The binder covers a largely nonpolar surface of a gammaproteobacterial TnsA endonuclease N-terminal domain-containing protein, where helices and loops present proline, alanine, isoleucine and phenylalanine among a few charged side chains. All structures and binding effects described here are computed, and none is measured.

Target sequence: MEACRSDDTAPRRGRRGRVAGRHVNLNEESHVTQTPPPVPPNAGLRRQLGAAFDKPPDSAGILQGVRPMRSGLAHVRIVHVPSRKNGNHMIACEGSLEEKAVLCLELDPTVDAYRCQPFAMKGPEGGRMVPDFAIRRGHSYAVIDIKPEGQLLRQTVATRIRWARHQLAESGIPHFLFTERILERQPDLQIRSQLKAGIPVALTAHQRQQLLACLHDAPLTVRQLRAEAIDRGISPFAVERLALLEDLRFSLHTHWSEITPLGGHTHEYTSCHVSGWGTVRDVCLPL

Starting minibinder, 92 residues: GSEIIRFIIDGKKVEVMKFLNNGVLIRVKKPDGRKLVIYAQLQNLADVDDDDPDKPKNWIVYINRDGDSRFLFLRMSRRDLAKFALAVIRSF

Predicted complex (target, then binder):
């Protein structure tokens, strides 16, 4: 409950120096007609959040955010990432941290869908703010902002994030803050970047079982399982796809490579648990 | 099911398999036993139903030259991708 004490400069209407004769104490239970309370600056956030998930892709199959691409800057870097969770459309991202966050969201098994730049809201000074992401997890939603950790040292940045968090909380919407601390941690980032090739892959139940059967007796390296897929006429990216489906066991402590050992359910390898790759709940920084 | 189409190019045995889900796999075997694999897959599934061979599309491409593998992200038409794949086969 942070007080944005907007009336701190407003006079405390002088009751404190006043004559005691008005005490008082009243208490009164009066039917005093008061001015209506001010309208909250961000009413309707839950409706806007729901509408964001209904927004269709553009004619090129890209899910665009609500913020127009910046003009007037020399060059704005736009990256497109394939998203199975968003109807097999491409997600448009601005900048490298946002792209890395998309990989986390795409690979997190608890996230059902997400949108970049889902809606605009009022900032503390009345301007426009656009959160970086909205996510859906089962029956609930959350909003995510991405900031480099060094930018959090700037008081204006921290104030705007606290404002957004407070406004969202008044609408019952959780807010999370991601920084490069989790988004760029190695080997996690390298692993996610390699598994990206598996995102658009579709495997039939039969193809999935054929490849998993190759791991029944002993682990195979990435190279070996990929060769098994190719020999069966299955996508070479099925290996990355199986990892995304949590069908494979492999180490999260080393880079993903052609020699990475891959095990099935019954083997001694450390379980690959996607939720340990910076799930939404694991990246809450205090403000 | 996938359909396999077989060729001989410069003495190399070539098999092409088209996948229903937006991809094509090419396997090449030289007489000396060395192998080349090329796999190309559309990144955007909205492009799967677009049969225009000259419209540029975004592809993820896997190439493995006898164990030496790489991934490429290419934007080109299906016709140009076929030319690229042929050049890779002929340089192998």
């Amino acid at each position: 409950m942070e007080a944005c004490r907007s009336d701190d400069t407003a006079p405390r209407r002088g009751r404190r120096g006043r004559v005691a004769g008005r005490h008082v104490n009243l208490n009164e239970e009066s039917h005093v007609t008061q001015t209506p309370p001010p309208v909250p600056p961000n009413a309707g956030l839950r409706r806007q959040l729901g509408a964001a998930f209904d927004k269709p892709p553009d004619s090129a199959g890209i899910l665009q955010g609500v913020r127009p691409m910046r003009s007037g800057l020399a060059h704005v870097r736009i990256v497109h990432v394939p998203s199975r969770k968003n109807g097999n459309h491409m997600i448009a991202c601005e900048g490298s941290l946002e792209e890395k966050a998309v990989l986390c969201l795409e690979l997190d098994p608890t996230v059902d869908a997400y949108r970049c730049q889902p809606f605009a809201m009022k900032g503390p000074e009345g301007g426009r703010m656009v959160p970086d992401f909205a996510i859906r997890r089962g029956h609930s939603y959350a909003v995510i902002d991405i900031k480099p950790e060094g930018q959090l040292l700037r008081q204006t940045v921290a104030t705007r994030i606290r404002w957004a968090r407070h406004q969202l909380a008044e609408s019952g919407i959780p807010h999370f803050l991601f920084t490069e601390r989790i988004l760029e941690r190695q080997p996690d980032l390298q692993i996610r970047s390699q598994l990206k090739a598996g995102i658009p892959v579709a495997l039939t139940a039969h193809q999935r079982q054929q490849l998993l059967a190759c791991l029944h007796d002993a682990p195979l390296t990435v190279r070996q399982l990929r060769a098994e897929a190719i020999d069966r006429g299955i996508s070479p990216f099925a290996v990355e796809r199986l990892a995304l489906l949590e069908d494979l066991r492999f180490s999260l402590h080393t880079h993903w490579s052609e020699i990475t050992p891959l095990g099935g359910h019954t083997h001694e390898y450390t379980s690959c648990h996607v939720s340990g790759w910076g799930t939404v709940r694991d990246v809450c920084l205090p403000l | 099911g996938s359909e396999i189409i077989r060729f001989i190019i410069d003495g190399k045995k070539v098999e092409v398999m088209k996948f229903l889900n937006n991809g094509v796999l090419i396997r090449v075997k030289k007489p000396d036993g060395r192998k080349l694999v090329i796999y190309a897959q559309l990144q955007n599934l909205a492009d799967v139903d677009d049969d225009d061979p000259d419209k540029p599309k975004n592809w993820i491409v896997y190439i493995n030259r006898d164990g030496d593998s790489r991934f490429l992200f290419l934007r080109m038409s299906r016709r140009d991708l076929a030319k690229f794949a042929l050049a890779v086969i002929r340089s192998f």

Each mutant alters the binder and is compared with the current lead, the best design so far.

## Mutant 1

Q: What is the expected binding outcome of p.Asn21Ile?

A: Probably unchanged binding. The binder's loop residue Asn21 rests against target Ala202 and hydrogen-bonds to its backbone, whereas isoleucine finds no lasting partner. That bond seems dispensable, and the starting design remains the current lead.

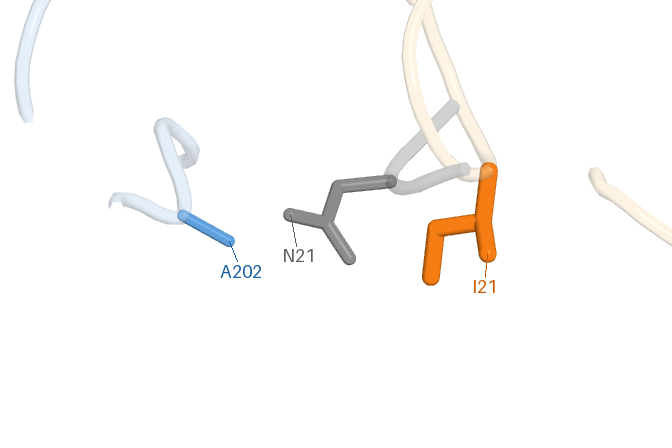
The p.Asn21Ile change beside target Ala202, with the old side chain gray, the new one orange and the target blue. Here and below, any dashes link polar atoms that lie close in one sampled model; the description keeps to bonds found in a majority of the models.

## Mutant 2

Q: If I introduce p.Phe19Thr, does binding go down?

A: No, predicted binding rises sharply, and this becomes the current lead. In strand 2, phenylalanine lies against target Gly233, Ile234 and Ser235, which threonine only grazes. Binder Gln43 loses target Met90, but binder Leu20 gains target Ala202 and Leu203, and binder Asn21 hydrogen-bonds to the target's Pro200 backbone. Removing the bulky ring may let its neighbors settle closer.

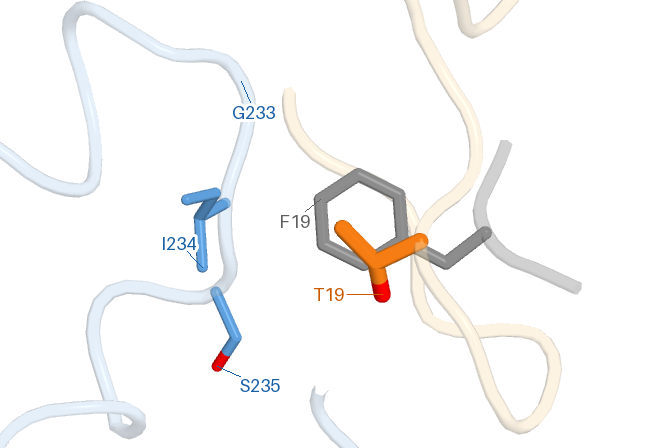
Binder p.Phe19Thr beside target Gly233, Ile234 and Ser235.

## Mutant 3

Q: In which direction do p.Tyr39Phe, p.Gln41Phe and p.Ser69His together shift affinity?

A: Downward; predicted affinity drops steeply, and the current lead stays. Two hydrogen-bonding groups disappear from strand 4: Tyr39's to target Ser235 and Gln41's to the target's Pro200 backbone. Binder Ser69 originally just brushes target Glu258. No reliable bound arrangement emerges, and no single change can be blamed.

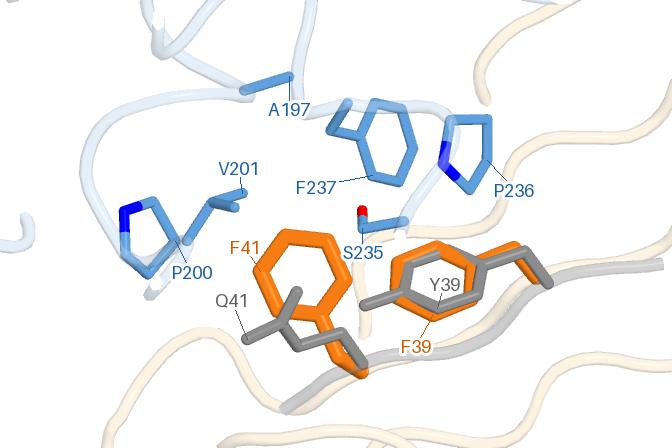
Binder p.Tyr39Phe and p.Gln41Phe near target Pro200, Ser235 and Phe237.

## Mutant 4

Q: Briefly, what is the expected effect of p.Asn44Ile?

A: It is expected to diminish binding greatly and is dropped. The binder's loop residue Asn44 leans on target Met90; with isoleucine, the binder's placement becomes uncertain. That contact alone does not explain the loss, though a branched side chain might strain the loop.

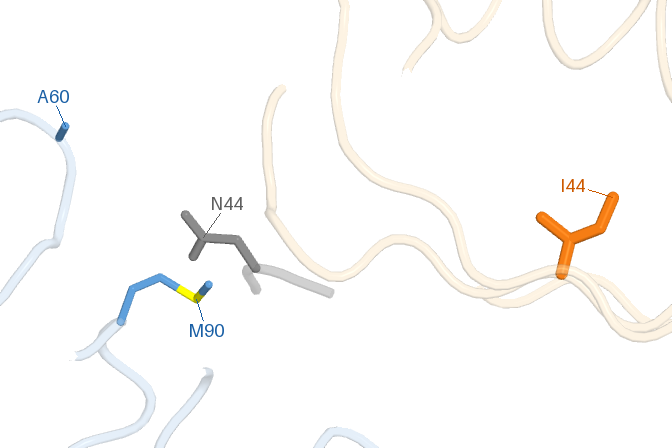
Binder p.Asn44Ile, overlaid on the current lead's pose, near target Ala60 and Met90.

## Mutant 5

Q: Is p.Tyr62Met harmful or helpful?

A: Neither, by prediction, so tyrosine stays. From strand 5, it touches target Arg226, Ile230, Pro236 and Phe237, while methionine keeps only Pro236 and Phe237. Gains elsewhere may compensate: binder Leu25 meets target Pro236, and the binder's Gly67 backbone hydrogen-bonds to target Arg223.

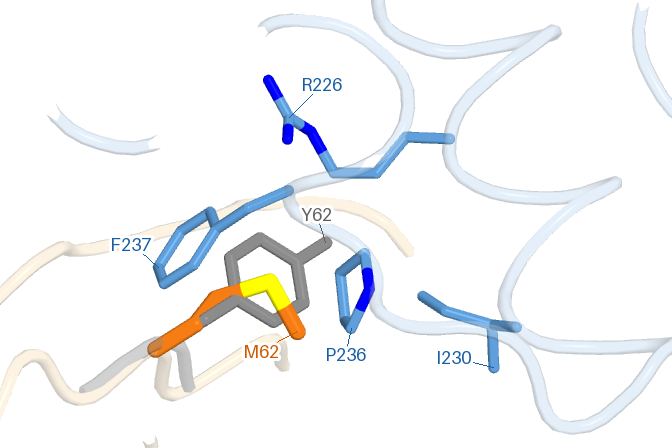
Binder p.Tyr62Met with target Arg226, Ile230, Pro236 and Phe237.

## Mutant 6

Q: Suppose someone swaps in p.Tyr39Phe alone. Is that an upgrade?

A: No, the prediction is more of a wash, and the current lead stands. The hydrogen bond to target Ser235 goes, but the ring still covers Ser235, Pro236 and Phe237, and binder Gln41 settles against target Pro200. The hydroxyl appears optional, so mutant 3's loss probably stems from its other changes or their combination.

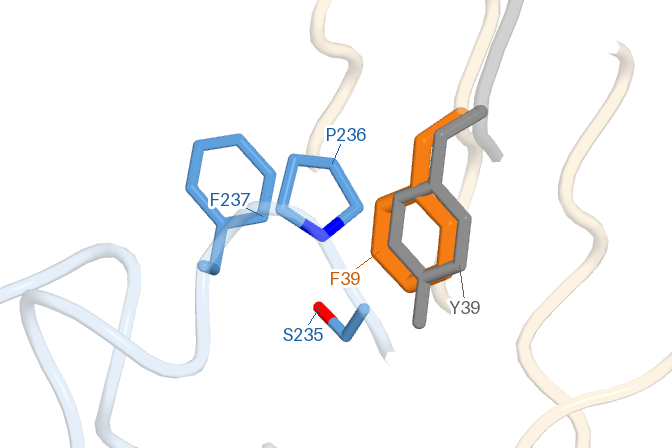
Binder p.Tyr39Phe beside target Ser235, Pro236 and Phe237.

## Mutant 7

Q: What binding outcome is expected from p.Leu20Pro?

A: Much weaker predicted binding, so leucine stays. Its hold on target Ala202 and Leu203 gives way to a glancing contact with Gln207, and binder Asn21 loses its bond to target Pro200. Proline, lacking a backbone amide hydrogen, may also distort strand 2.

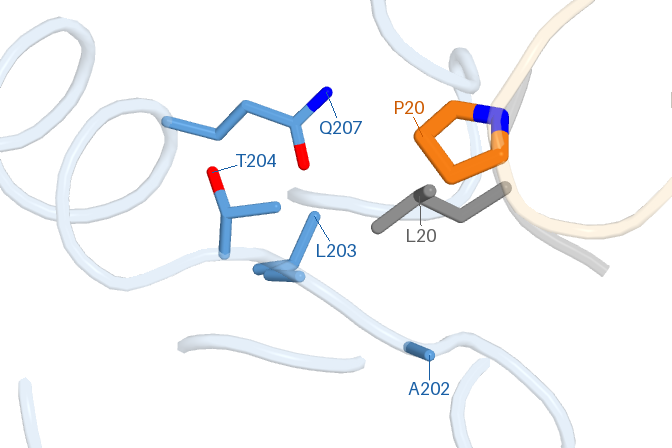
Binder p.Leu20Pro near target Ala202, Leu203, Thr204 and Gln207.

## Mutant 8

Q: If I introduce p.Leu25Met, p.Tyr39Leu and p.Phe71Leu, does binding go down?

A: Yes, predicted binding plunges, and none is kept. In the current lead, Leu25 meets target Gly233, Tyr39 covers target Ser235 through Phe237, and Phe71 meets target Arg226 and Phe237. The mutant cannot be placed with confidence. Losing both rings beside Phe237 is a plausible cause, but the changes are not separated.

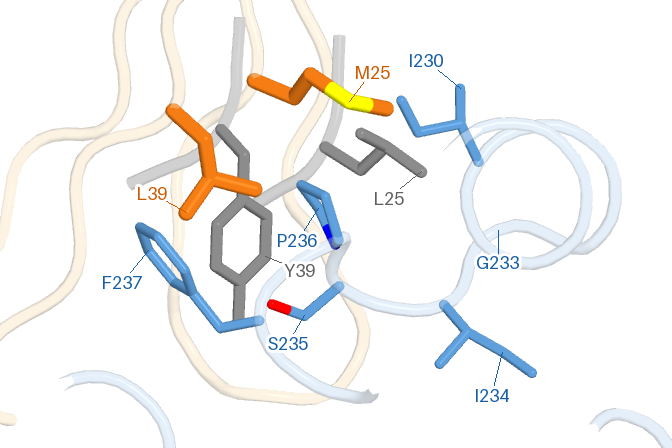
Binder p.Tyr39Leu and p.Leu25Met near target Ile230 and Gly233 through Phe237.

## Mutant 9

Q: Which way does p.Arg27Asp shift affinity?

A: Downward; computed affinity falls a long way, so arginine stays. From strand 3, it lies along target Ile230 and hydrogen-bonds to the backbone of Ile230 and Asp231. Aspartate makes no stable contact, probably being too short and wrongly charged for carbonyls at a helix end. Binder Leu20 also loses its packing, while binder Asn21 switches its bond from target Pro200 to Ala202 and binder Phe73 reaches target Lys196.

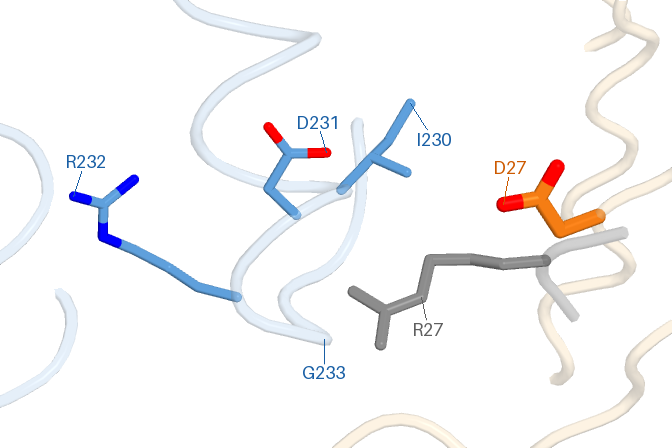
Binder p.Arg27Asp beside target Ile230 through Gly233.

## Mutant 10

Q: A short answer, please: what effect is expected from p.Leu25Arg, p.Tyr62His and p.Ser69Phe?

A: They are expected to diminish binding severely, and the current lead stays. They put charge near target Gly233, a more polar ring by target Pro236 and Phe237, and bulk near target Glu258. Any could contribute, since no dependable complex emerges to show new contacts.

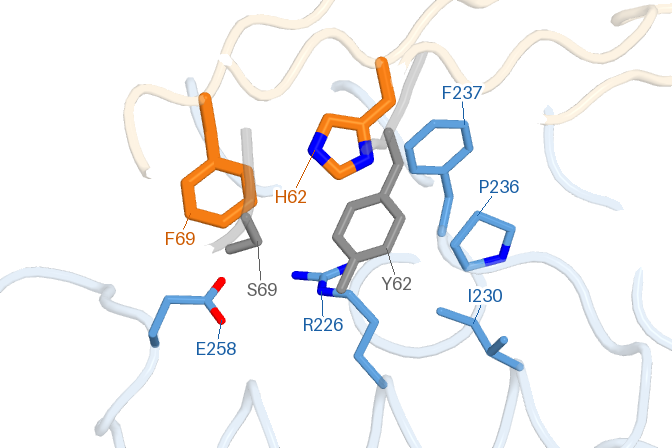
Binder p.Tyr62His and p.Ser69Phe near target Arg226, Pro236, Phe237 and Glu258.

## Mutant 11

Q: Is p.Ile60Phe harmful or helpful?

A: Helpful, by prediction, and it joins the current lead. This strand 5 position keeps target Ala197, Pro200 and Phe237 and adds Lys196, suggesting that the larger ring fills the patch better. Binder Thr19, Leu20 and Leu25 also gain contact with target Ile234, Thr204 and Pro236, respectively.

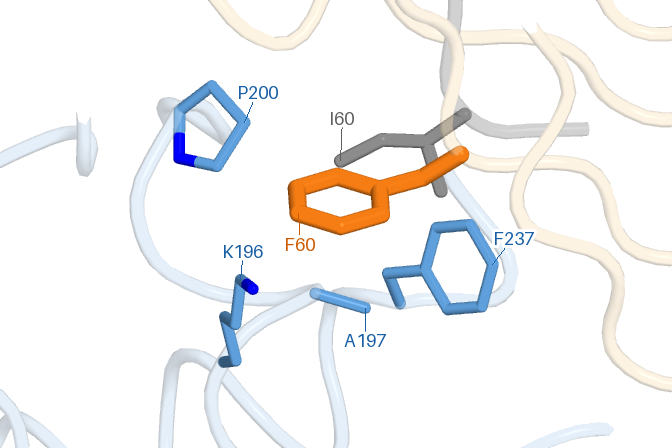
Binder p.Ile60Phe with target Lys196, Ala197, Pro200 and Phe237.

## Mutant 12

Q: Suppose someone swaps in p.Tyr39Val. Is that an upgrade?

A: No, it is a large predicted downgrade and is set aside. Tyrosine spans target Ser235, Pro236 and Phe237, whereas valine leaves the binding mode unresolved. Since phenylalanine is tolerated here, the missing ring probably matters more than the missing hydroxyl.

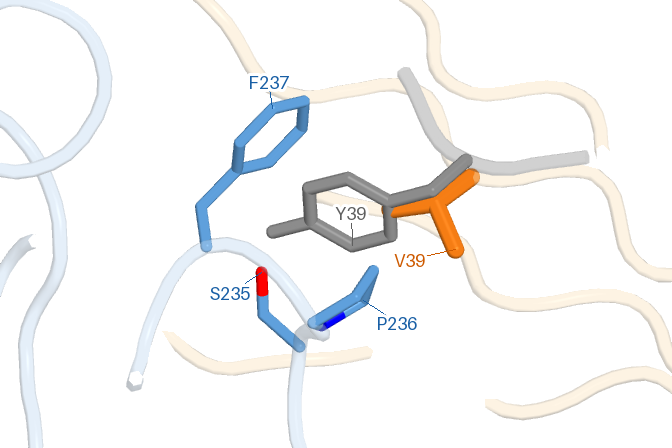
Binder p.Tyr39Val beside target Ser235, Pro236 and Phe237.

## Mutant 13

Q: What is the expected binding outcome of p.Asn21Gln?

A: Probably unchanged binding, so asparagine stays. The longer amide trades a hydrogen bond to the target's Pro200 backbone for contact with Ala202. Together with mutant 1, this suggests a tolerant loop position.

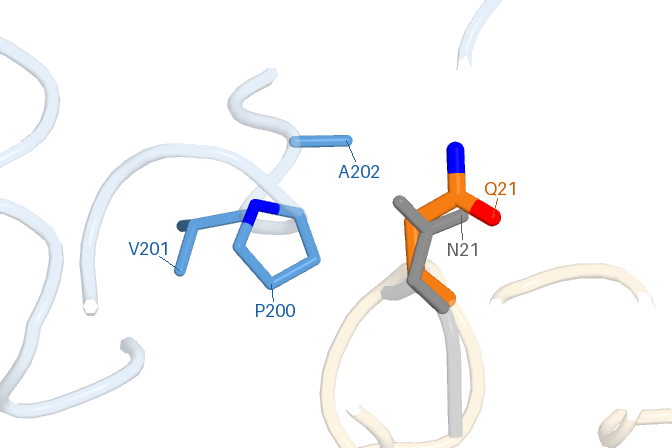
Binder p.Asn21Gln near target Pro200, Val201 and Ala202.

## Mutant 14

Q: If I introduce p.Met17Gln, p.Tyr39Phe and p.Phe73Asp, does binding go down?

A: No, predicted binding goes up, and all three enter the current lead. In strand 6, Asp73 forms a salt bridge with target Lys196, where phenylalanine has no lasting contact. Binder position 17 still skims target Gly233, and binder Phe39 keeps the ring contacts without the hydrogen bond. Binder Arg27 loses its bond to target Asp231, and binder Leu45 leaves target Pro200. The salt bridge may contribute, but no mutant isolates it.

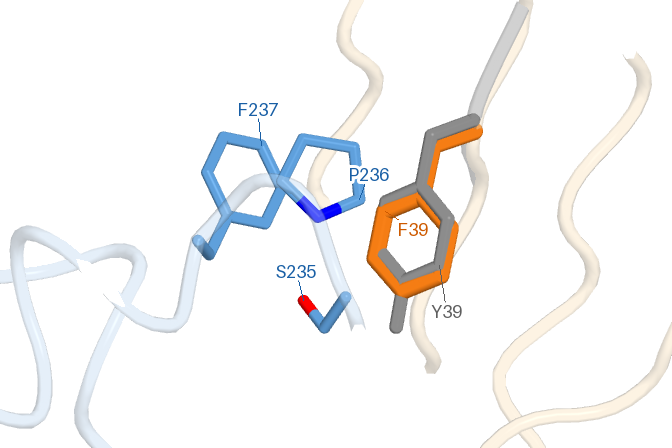
Binder p.Tyr39Phe with target Ser235, Pro236 and Phe237.

## Mutant 15

Q: In which direction do p.Phe39His, p.Ala40Pro and p.Leu45Pro shift affinity?

A: Neither; predicted affinity holds, as does the current lead. Histidine covers target Ser235 through Phe237 and restores the Ser235 hydrogen bond, consistent with a preference for rings. Binder position 40 still lacks a steady contact, and Pro45, like leucine, touches target Asn88. Nearby gains and losses may cancel: binder Gln41 gains target Phe237, for example, while binder Thr19 loses target Ile234.

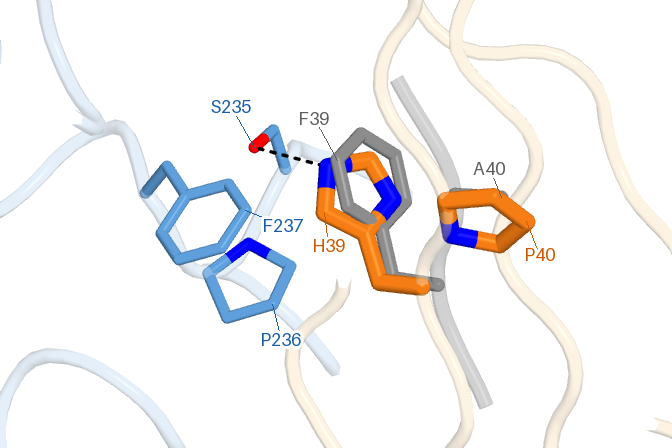
Binder p.Phe39His and p.Ala40Pro near target Ser235, Pro236 and Phe237.

## Mutant 16

Q: In brief, what is the expected effect of p.Arg27Ser, p.Val37Met and p.Gln41Leu?

A: They are expected to weaken binding greatly and are not kept. In the current lead, Arg27 and Val37 press against target Ile230, the arginine also bonding to its backbone, and Gln41 rests on target Pro200. The mutant has no convincing docked position. Losing arginine echoes mutant 9, though the other changes may share responsibility.

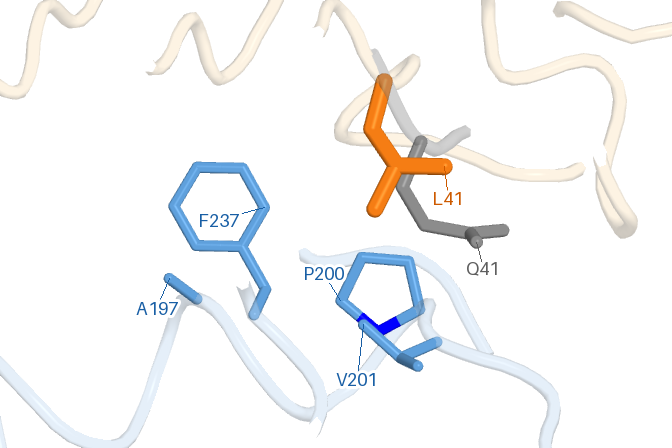
Binder p.Gln41Leu near target Ala197, Pro200, Val201 and Phe237.

## Mutant 17

Q: Is p.Ala46Phe harmful or helpful?

A: Neither, as modelled, so alanine stays. From the binder's first helix, it hardly reaches target Ala60 and Gly61, while phenylalanine lies against target Gly61 and His89. Extra contact here apparently adds little.

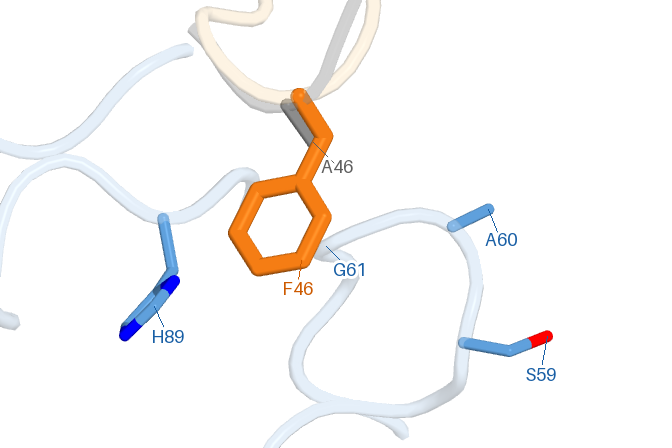
Binder p.Ala46Phe near target Ser59, Ala60, Gly61 and His89.

## What the predictions favor

The best design is mutant 14, predicted to bind far better than the start. It carries p.Met17Gln, p.Phe19Thr, p.Tyr39Phe, p.Ile60Phe and p.Phe73Asp.

Final sequence: GSEIIRFIIDGKKVEVQKTLNNGVLIRVKKPDGRKLVIFAQLQNLADVDDDDPDKPKNWFVYINRDGDSRFLDLRMSRRDLAKFALAVIRSF

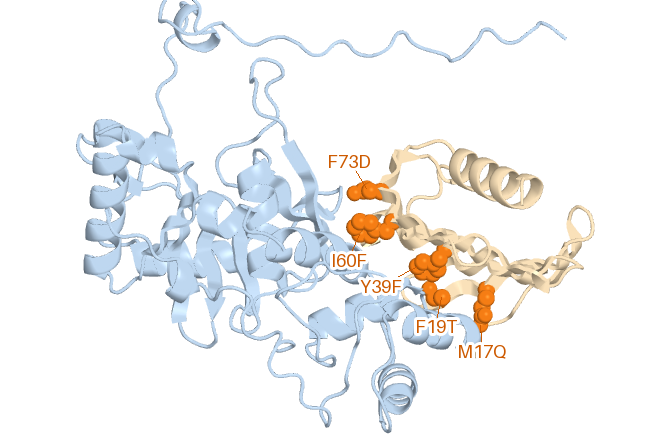
The final complex, with the target pale blue, the binder pale orange and side chains that differ from the start as orange spheres.

The predictions favor a binder sheet that surrounds target Phe237 with large, mostly nonpolar side chains: a ring at binder position 39, phenylalanine at 60, and tyrosine or methionine at 62, alongside Phe71, which is never varied alone. On the binder they also favor a small residue such as threonine at 19, leucine at 20 against target Ala202 and Leu203, arginine at 27 for the target's Ile230 backbone, and asparagine at 44 beside target Met90. Aspartate at 73, facing target Lys196, is supported only in combination.

Binder positions 21 and 46 appear more forgiving. The predictions argue against a bulky ring at 19, proline at 20, a short acid at 27, isoleucine at 44, and a small aliphatic side chain in place of the ring at 39.